The target is an Activator of Hsp90 ATPase homologue 1/2-like C-terminal domain-containing protein from Phnomibacter, possibly a single domain of it.

Target sequence: MFPKALEIVKALSEDFQIHISTHVLADIETVWQCFTQPEHVTQWNQASDDWHTPHAEADLRVGGSFTHRMEAKDGSMGFDFIGTFDVVEPFTRLAYHMEDGRKVNVTFTETDTGTQVHEAFDPEYENSFELQYAGWGAILESFRQYTEGQHE

Starting nanobody (VHH) binder, numbered sequentially: QVQLQQSGGGLVQAGGSLRLSCAASGRTFSDLNTGWFRQAPGKEREFVGGIIRFPNPTTYADSVRGRFTISRDDAKATVYLQMNSLKPEDTAVYYCATTDPFRALGRDDKYDIWGQGTQVTVSS

Folding the sequences together gives this model.
Amino acid sequence: MFPKALEIVKALSEDFQIHISTHVLADIETVWQCFTQPEHVTQWNQASDDWHTPHAEADLRVGGSFTHRMEAKDGSMGFDFIGTFDVVEPFTRLAYHMEDGRKVNVTFTETDTGTQVHEAFDPEYENSFELQYAGWGAILESFRQYTEGQHE
Amino acid sequence: QVQLQQSGGGLVQAGGSLRLSCAASGRTFSDLNTGWFRQAPGKEREFVGGIIRFPNPTTYADSVRGRFTISRDDAKATVYLQMNSLKPEDTAVYYCATTDPFRALGRDDKYDIWGQGTQVTVSS
């Protein structure tokens, strides 16, 4: 995408976000704790089994920050995923922005059989939307599998 | 399906430079990770460095860090390995390979598609 076209797409999509969701067979308190607590985040926060999150920290309050240290298991690379919380409504809504200002909104809704989790995030424009959808979706699926395993 | 064509190898004196090219054809090059590997005669294939799409761009093996640079030209569907300050120990057949965008780069058993190989010979 040419730089000028990218600027135009960003302007036209100021409230455009990529949406992903999953249904977790666990109560909303369990889902919230697994999503937000660093000791749980280190267990699920990867898009494939080639990666892991050896360390996580969070100050779970409006204006607090979080850091997830994500690393390839073969030692070839790693990076920090860092954000600042904009909304913390326990068991209902979590919103944050990343270092570059991109926003993420997560909502939690009770259902008859568990909890619906919905994420909406601002795209970046270096990678395809399909790649971003797949990557964030794989992490959310890892979260679902982990969280459902907490009842065994 | 992606196919990889390599070019740019040859014979060079120690201290010299070469640039290897790995040109892709196919529908999804821009979404794939690319790794460079090398294999000297009688040795195991080793990771040299790679470039990922998401989220970090490049990494390098310790033995080449600071001397080799990997770059990508999406318009030409090509990844480059710029090799500077070459040593006789860098003599090997060099391979580029691609894997899924969420795979780690450092293990050759994770790559599905490989280029044909390019000989680099560094004379003392």

All structures and changes in binding described here come from computation, not measurement.

The first mutant carries R53→Y in the binder's CDR2, and the predicted outcome is a loss of binding. In the starting design, R53 hydrogen-bonds to the backbone of target E126, engages target N127 through both its backbone and its side chain, and lies against target L131. The tyrosine mutant cannot be placed on the target with confidence, so its contacts are unknown. A rigid phenol probably cannot reproduce the reach and hydrogen-bond donors of arginine. The starting design remains the current lead.

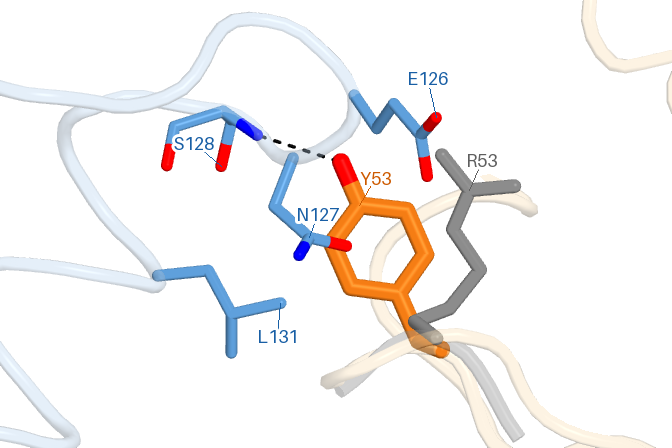
R53→Y near target E126, N127, S128 and L131, with the old side chain in gray, the new one in orange and target residues in blue. The close-ups each come from a single predicted structure, whose polar contacts are dashed; the text follows the consensus of the predictions, so the two can differ.

Following T59→G, also in CDR2, the binder is predicted to bind more strongly. T59 hydrogen-bonds to the backbone of target S76 and rests on target M77, whereas glycine only grazes them. New contacts appear elsewhere: binder framework residue F47 meets target S76, binder I52 meets target W51, and binder F54 meets target L131. Removing the side chain may let the surrounding residues settle closer, which would outweigh the lost hydrogen bond. This mutant becomes the current lead.

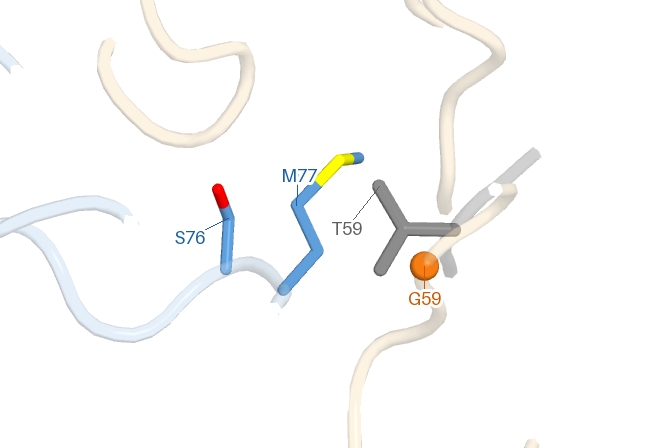
T59→G beside target S76 and M77.

With A104→H in CDR3, the binder is expected to bind much less tightly. A104 sits against target D50 and hydrogen-bonds to it through the main chain. No reliable complex emerges for the histidine mutant. The likely explanation is steric: a methyl group lets the binder's backbone approach D50 closely, and an imidazole ring may not fit in the same space. A104 is retained.

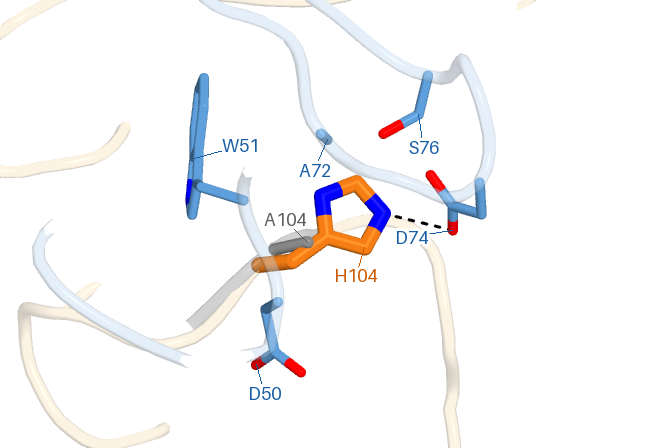
A104→H among target D50, W51, A72, D74 and S76.

The computed outcome of R53→I is a loss of binding. In the current lead, R53 still hydrogen-bonds to target N127 and the backbone of target E126. As with tyrosine, the mutant's placement is too uncertain for contacts to be assigned. Isoleucine has no side-chain donors, so it presumably leaves this polar target loop short of partners. The edit is dropped.

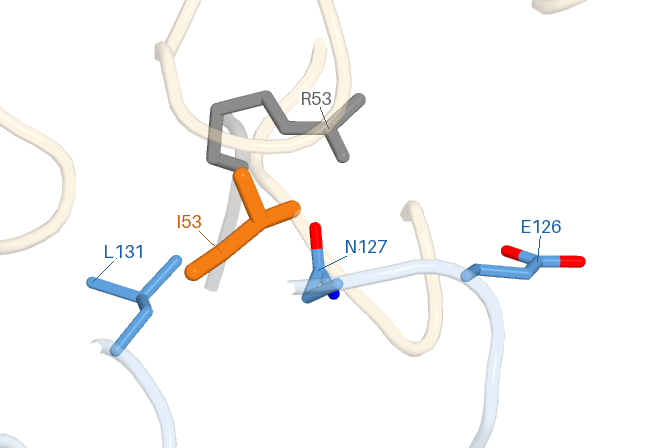
R53→I near target E126, N127 and L131.

Following P55→F in CDR2, modelled binding is stronger. Proline contacts only target F79, while phenylalanine extends to target F81 and W136 as well. Nearby, binder F54 exchanges target Q132 for I139, binder N56 gains a hydrogen bond to target N127, and binder P57 reaches target M77. In CDR3, R107 loses contact with target D74. The gain plausibly comes from burying a large nonpolar ring among the target's aromatic side chains. The edit joins T59→G in the current lead.

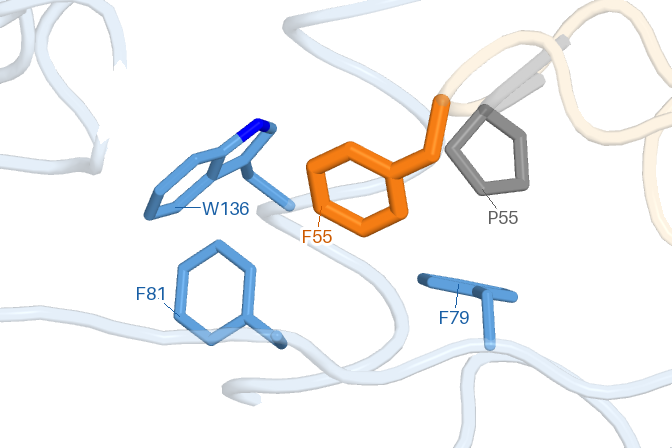
P55→F with target F79, F81 and W136.

With P57→L, two residues along the same loop, the binder is predicted to bind more tightly. Leucine covers the same target residues as proline, M77 and F79. The clearer change is at binder F55, which leaves target F81 and W136 for target W51 and M70, while binder F47 loses its contact with target S76. Leucine suits this hydrophobic surface, and releasing proline's backbone constraint may help F55 find a better seat. The edit is carried forward.

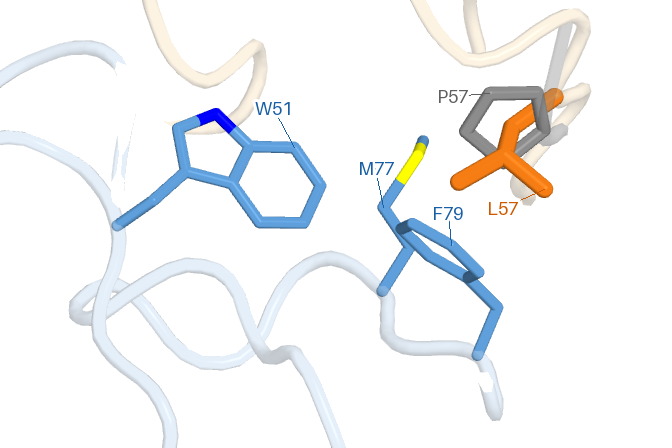
P57→L with target W51, M77 and F79.

The predicted outcome of F55→L is a large loss of binding. F55 lies against target W51, M70 and F79, and leucine keeps W51 and F79 but falls short of M70. Target N127 also loses its hydrogen bond to binder N56 and gains one to the backbone of binder F54. Hydrophobic character alone seems insufficient here, perhaps because the site needs the size and flat face of a ring. F55 stays.

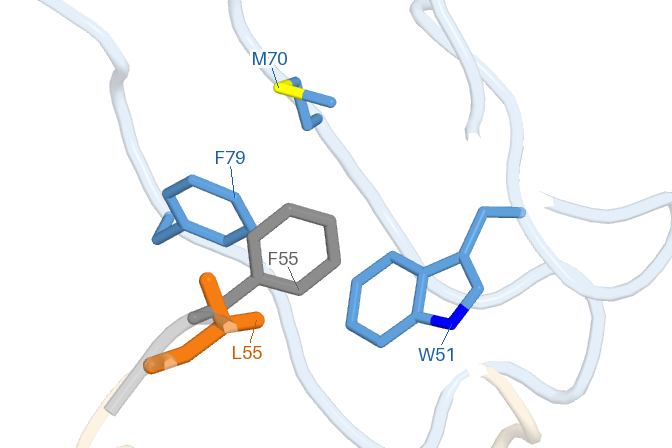
F55→L with target W51, M70 and F79.

Following F54→Q in CDR2, the binder is computed to bind far more weakly. The F54 ring rests on target G135, W136 and I139, a helical surface where glycine leaves room for a bulky partner. Glutamine makes only glancing contact with target A47, L131, G135 and I139. A polar amide is probably a poor match for this nonpolar patch, and a new hydrogen bond from binder N56 to target E126 does not make up the difference. The current lead is unchanged.

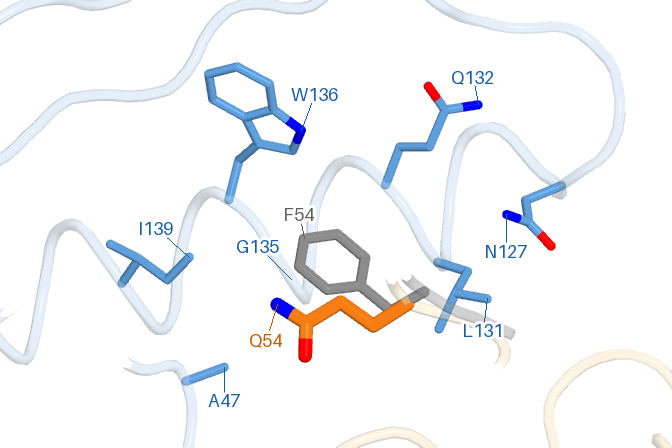
F54→Q among target A47, N127, L131, Q132, G135, W136 and I139.

With F54→L, the binder is expected to bind less tightly than the current lead. Leucine contacts target L131 and G135 but gives up W136 and I139, and binder F102 loses its own contact with L131. The penalty is smaller than for glutamine, which suggests that a nonpolar side chain recovers part of the ring's contribution without spanning the whole patch. Phenylalanine is kept.

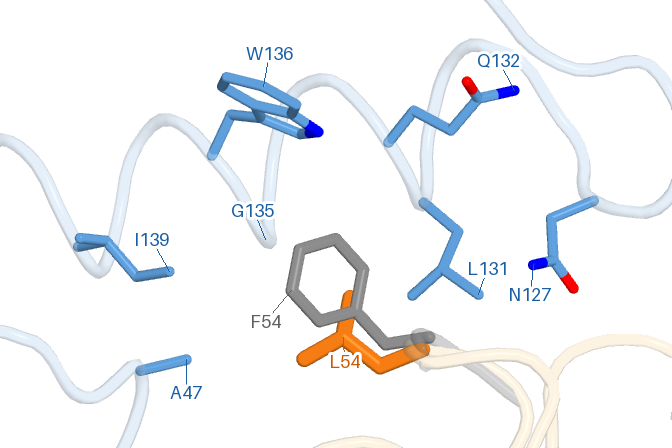
F54→L among target A47, N127, L131, Q132, G135, W136 and I139.

The modelled outcome of R53→T is a large loss of binding. Threonine preserves the main-chain hydrogen bond to target N127 and touches target L131, but arginine's side-chain bonds to N127 and the E126 backbone are gone. Together with the tyrosine and isoleucine mutants, this suggests that the position needs a long hydrogen-bond donor, for which a short hydroxyl is no substitute. R53 remains in place.

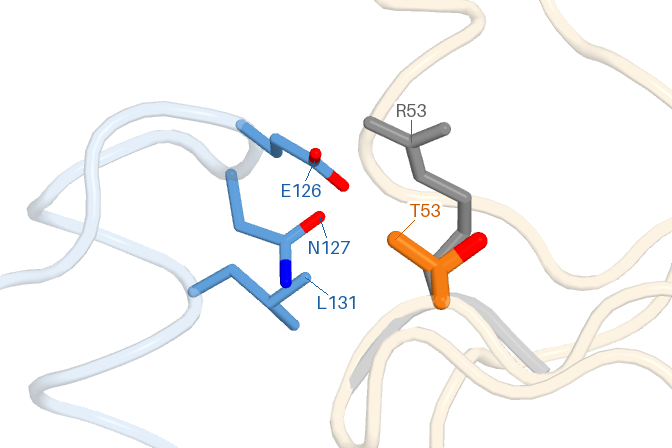
R53→T near target E126, N127 and L131.

Following F54→T, predicted binding is much weaker. Threonine contacts only target L131, abandoning the G135, W136 and I139 surface that phenylalanine covers. The hydrogen bond between binder N56 and target N127 also disappears. The series at position 54 is consistent with a need for both bulk and hydrophobicity, and threonine offers little of either. This edit is discarded.

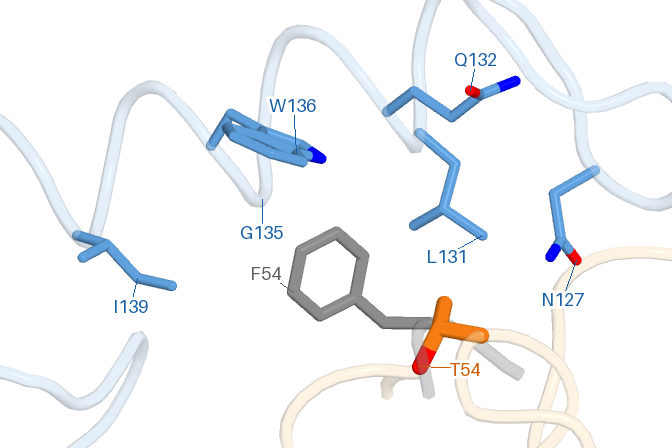
F54→T among target N127, L131, Q132, G135, W136 and I139.

With R107→Y in CDR3, the binder is expected to bind about as tightly as the current lead. Here R107 again leans on target D74, without forming a salt bridge. Tyrosine only brushes D74, and binder F102 loses contact with target A47. Neither the positive charge at 107 nor these contacts appear to contribute much. With no advantage to the edit, R107 is retained.

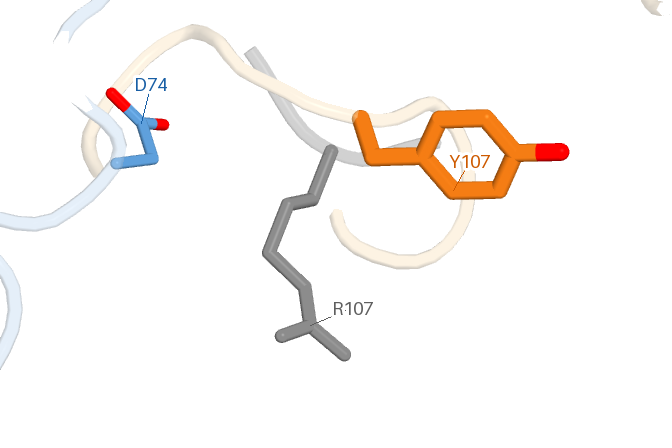
R107→Y beside target D74.

The computed outcome of L105→I in CDR3 is a gain in binding. Leucine and isoleucine both lie against target M77, and no contacts change elsewhere, so the contacts do not explain the gain. Branching closer to the backbone might improve the fit to methionine or steady the loop. The edit enters the current lead alongside T59→G, P55→F and P57→L.

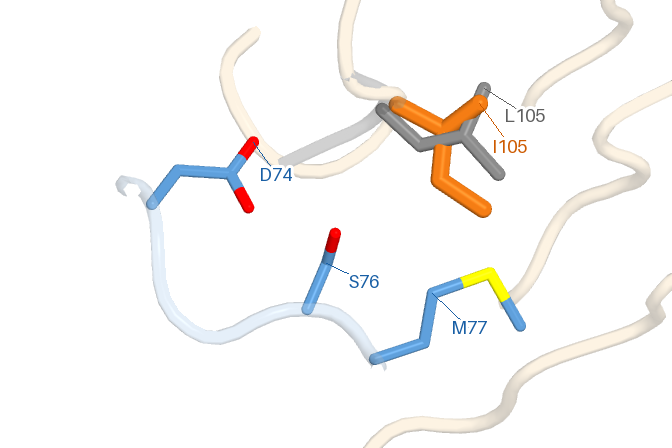
L105→I with target D74, S76 and M77.

Following R103→S in CDR3, the binder is predicted to bind about as strongly as before. R103 forms a salt bridge with target D50 in the starting design, but merely rests against it in the current lead. Serine is in marginal contact with target D50 and W51, and the backbone of binder R107 gains a hydrogen bond to target D74. The arginine may be dispensable because binder A104 and K110 also engage D50. The edit is not adopted.

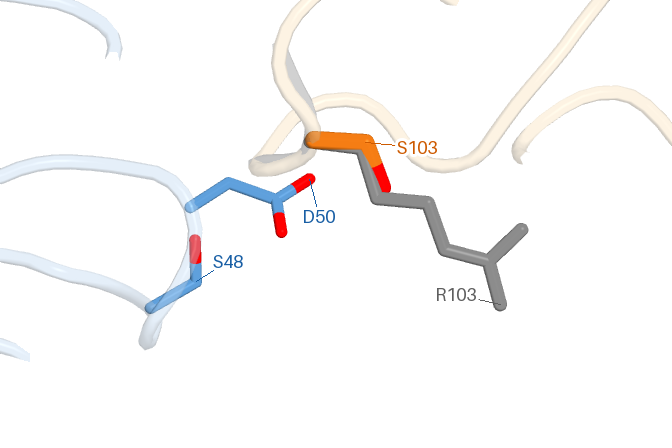
R103→S near target S48 and D50.

With F55→M, the binder is expected to bind less tightly. Methionine keeps target F79 but loses W51 and M70. As in the leucine mutant, target N127 trades its hydrogen bond with binder N56 for one with the binder F54 backbone, and here binder R103 also leaves target D50. The result again points to a preference for an aromatic ring, although the contacts do not explain why methionine costs less than leucine. F55 is kept.

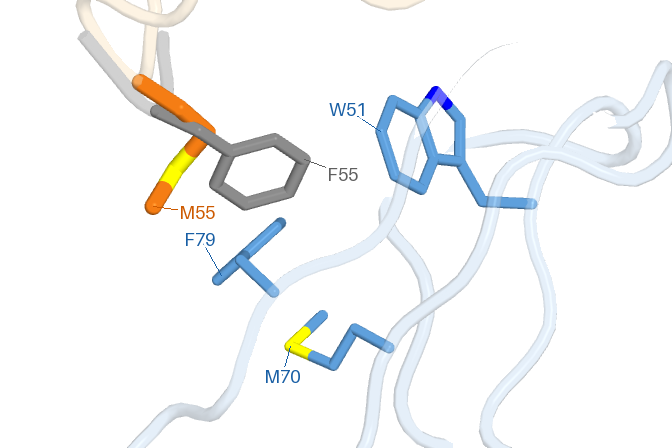
F55→M with target W51, M70 and F79.

The predicted outcome of R107→K is no real change in binding. Lysine preserves the positive charge and lies against target D74 as arginine does. Since tyrosine is also tolerated, this position seems to ask little of its side chain. The current lead stands.

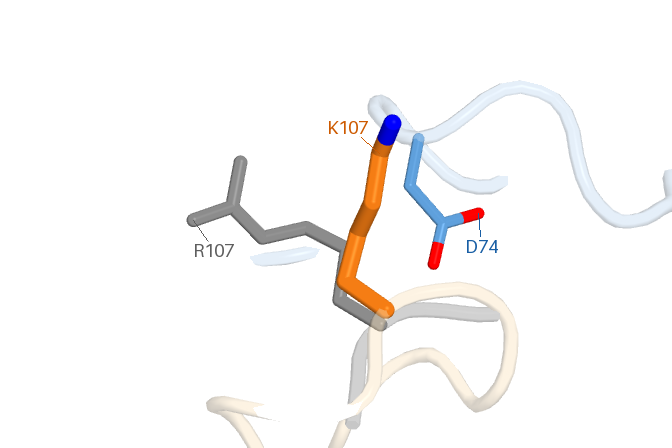
R107→K beside target D74.

The best design overall carries P55→F + P57→L + T59→G + L105→I. Its modelled interface is confident, and it is predicted to bind far more strongly than the starting design.

Final sequence: QVQLQQSGGGLVQAGGSLRLSCAASGRTFSDLNTGWFRQAPGKEREFVGGIIRFFNLTGYADSVRGRFTISRDDAKATVYLQMNSLKPEDTAVYYCATTDPFRAIGRDDKYDIWGQGTQVTVSS

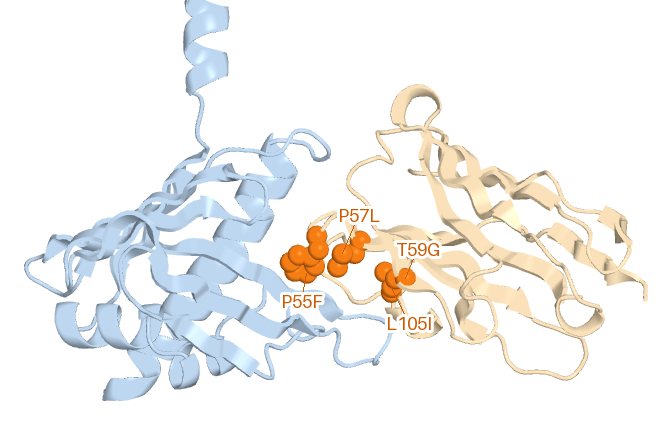
The final complex, with the target in pale blue, the binder in pale orange and side chains that differ from the start as orange spheres.

Against this target, the predictions favor a hydrophobic CDR2 with aromatic rings at binder positions 54 and 55. F54 covers target G135, W136 and I139, and F55 meets target W51, M70 and F79. Next to them, leucine at binder position 57 and isoleucine at 105 suit the surface around target M77, and glycine is preferred to threonine at 59. On the polar side, the predictions favor arginine at binder position 53, to hydrogen-bond with target E126 and N127, and a small residue at 104, close against target D50.

The final model also places binder F102 on target L131, A134 and G135, and binder K110 in a salt bridge with target D50, though neither position is tested. Binder positions 103 and 107 tolerate the substitutions tried. The changes to avoid, as predicted, are smaller or polar replacements for the ring at 54, non-aromatic residues at 55, loss of the long donor at 53, and added bulk at 104.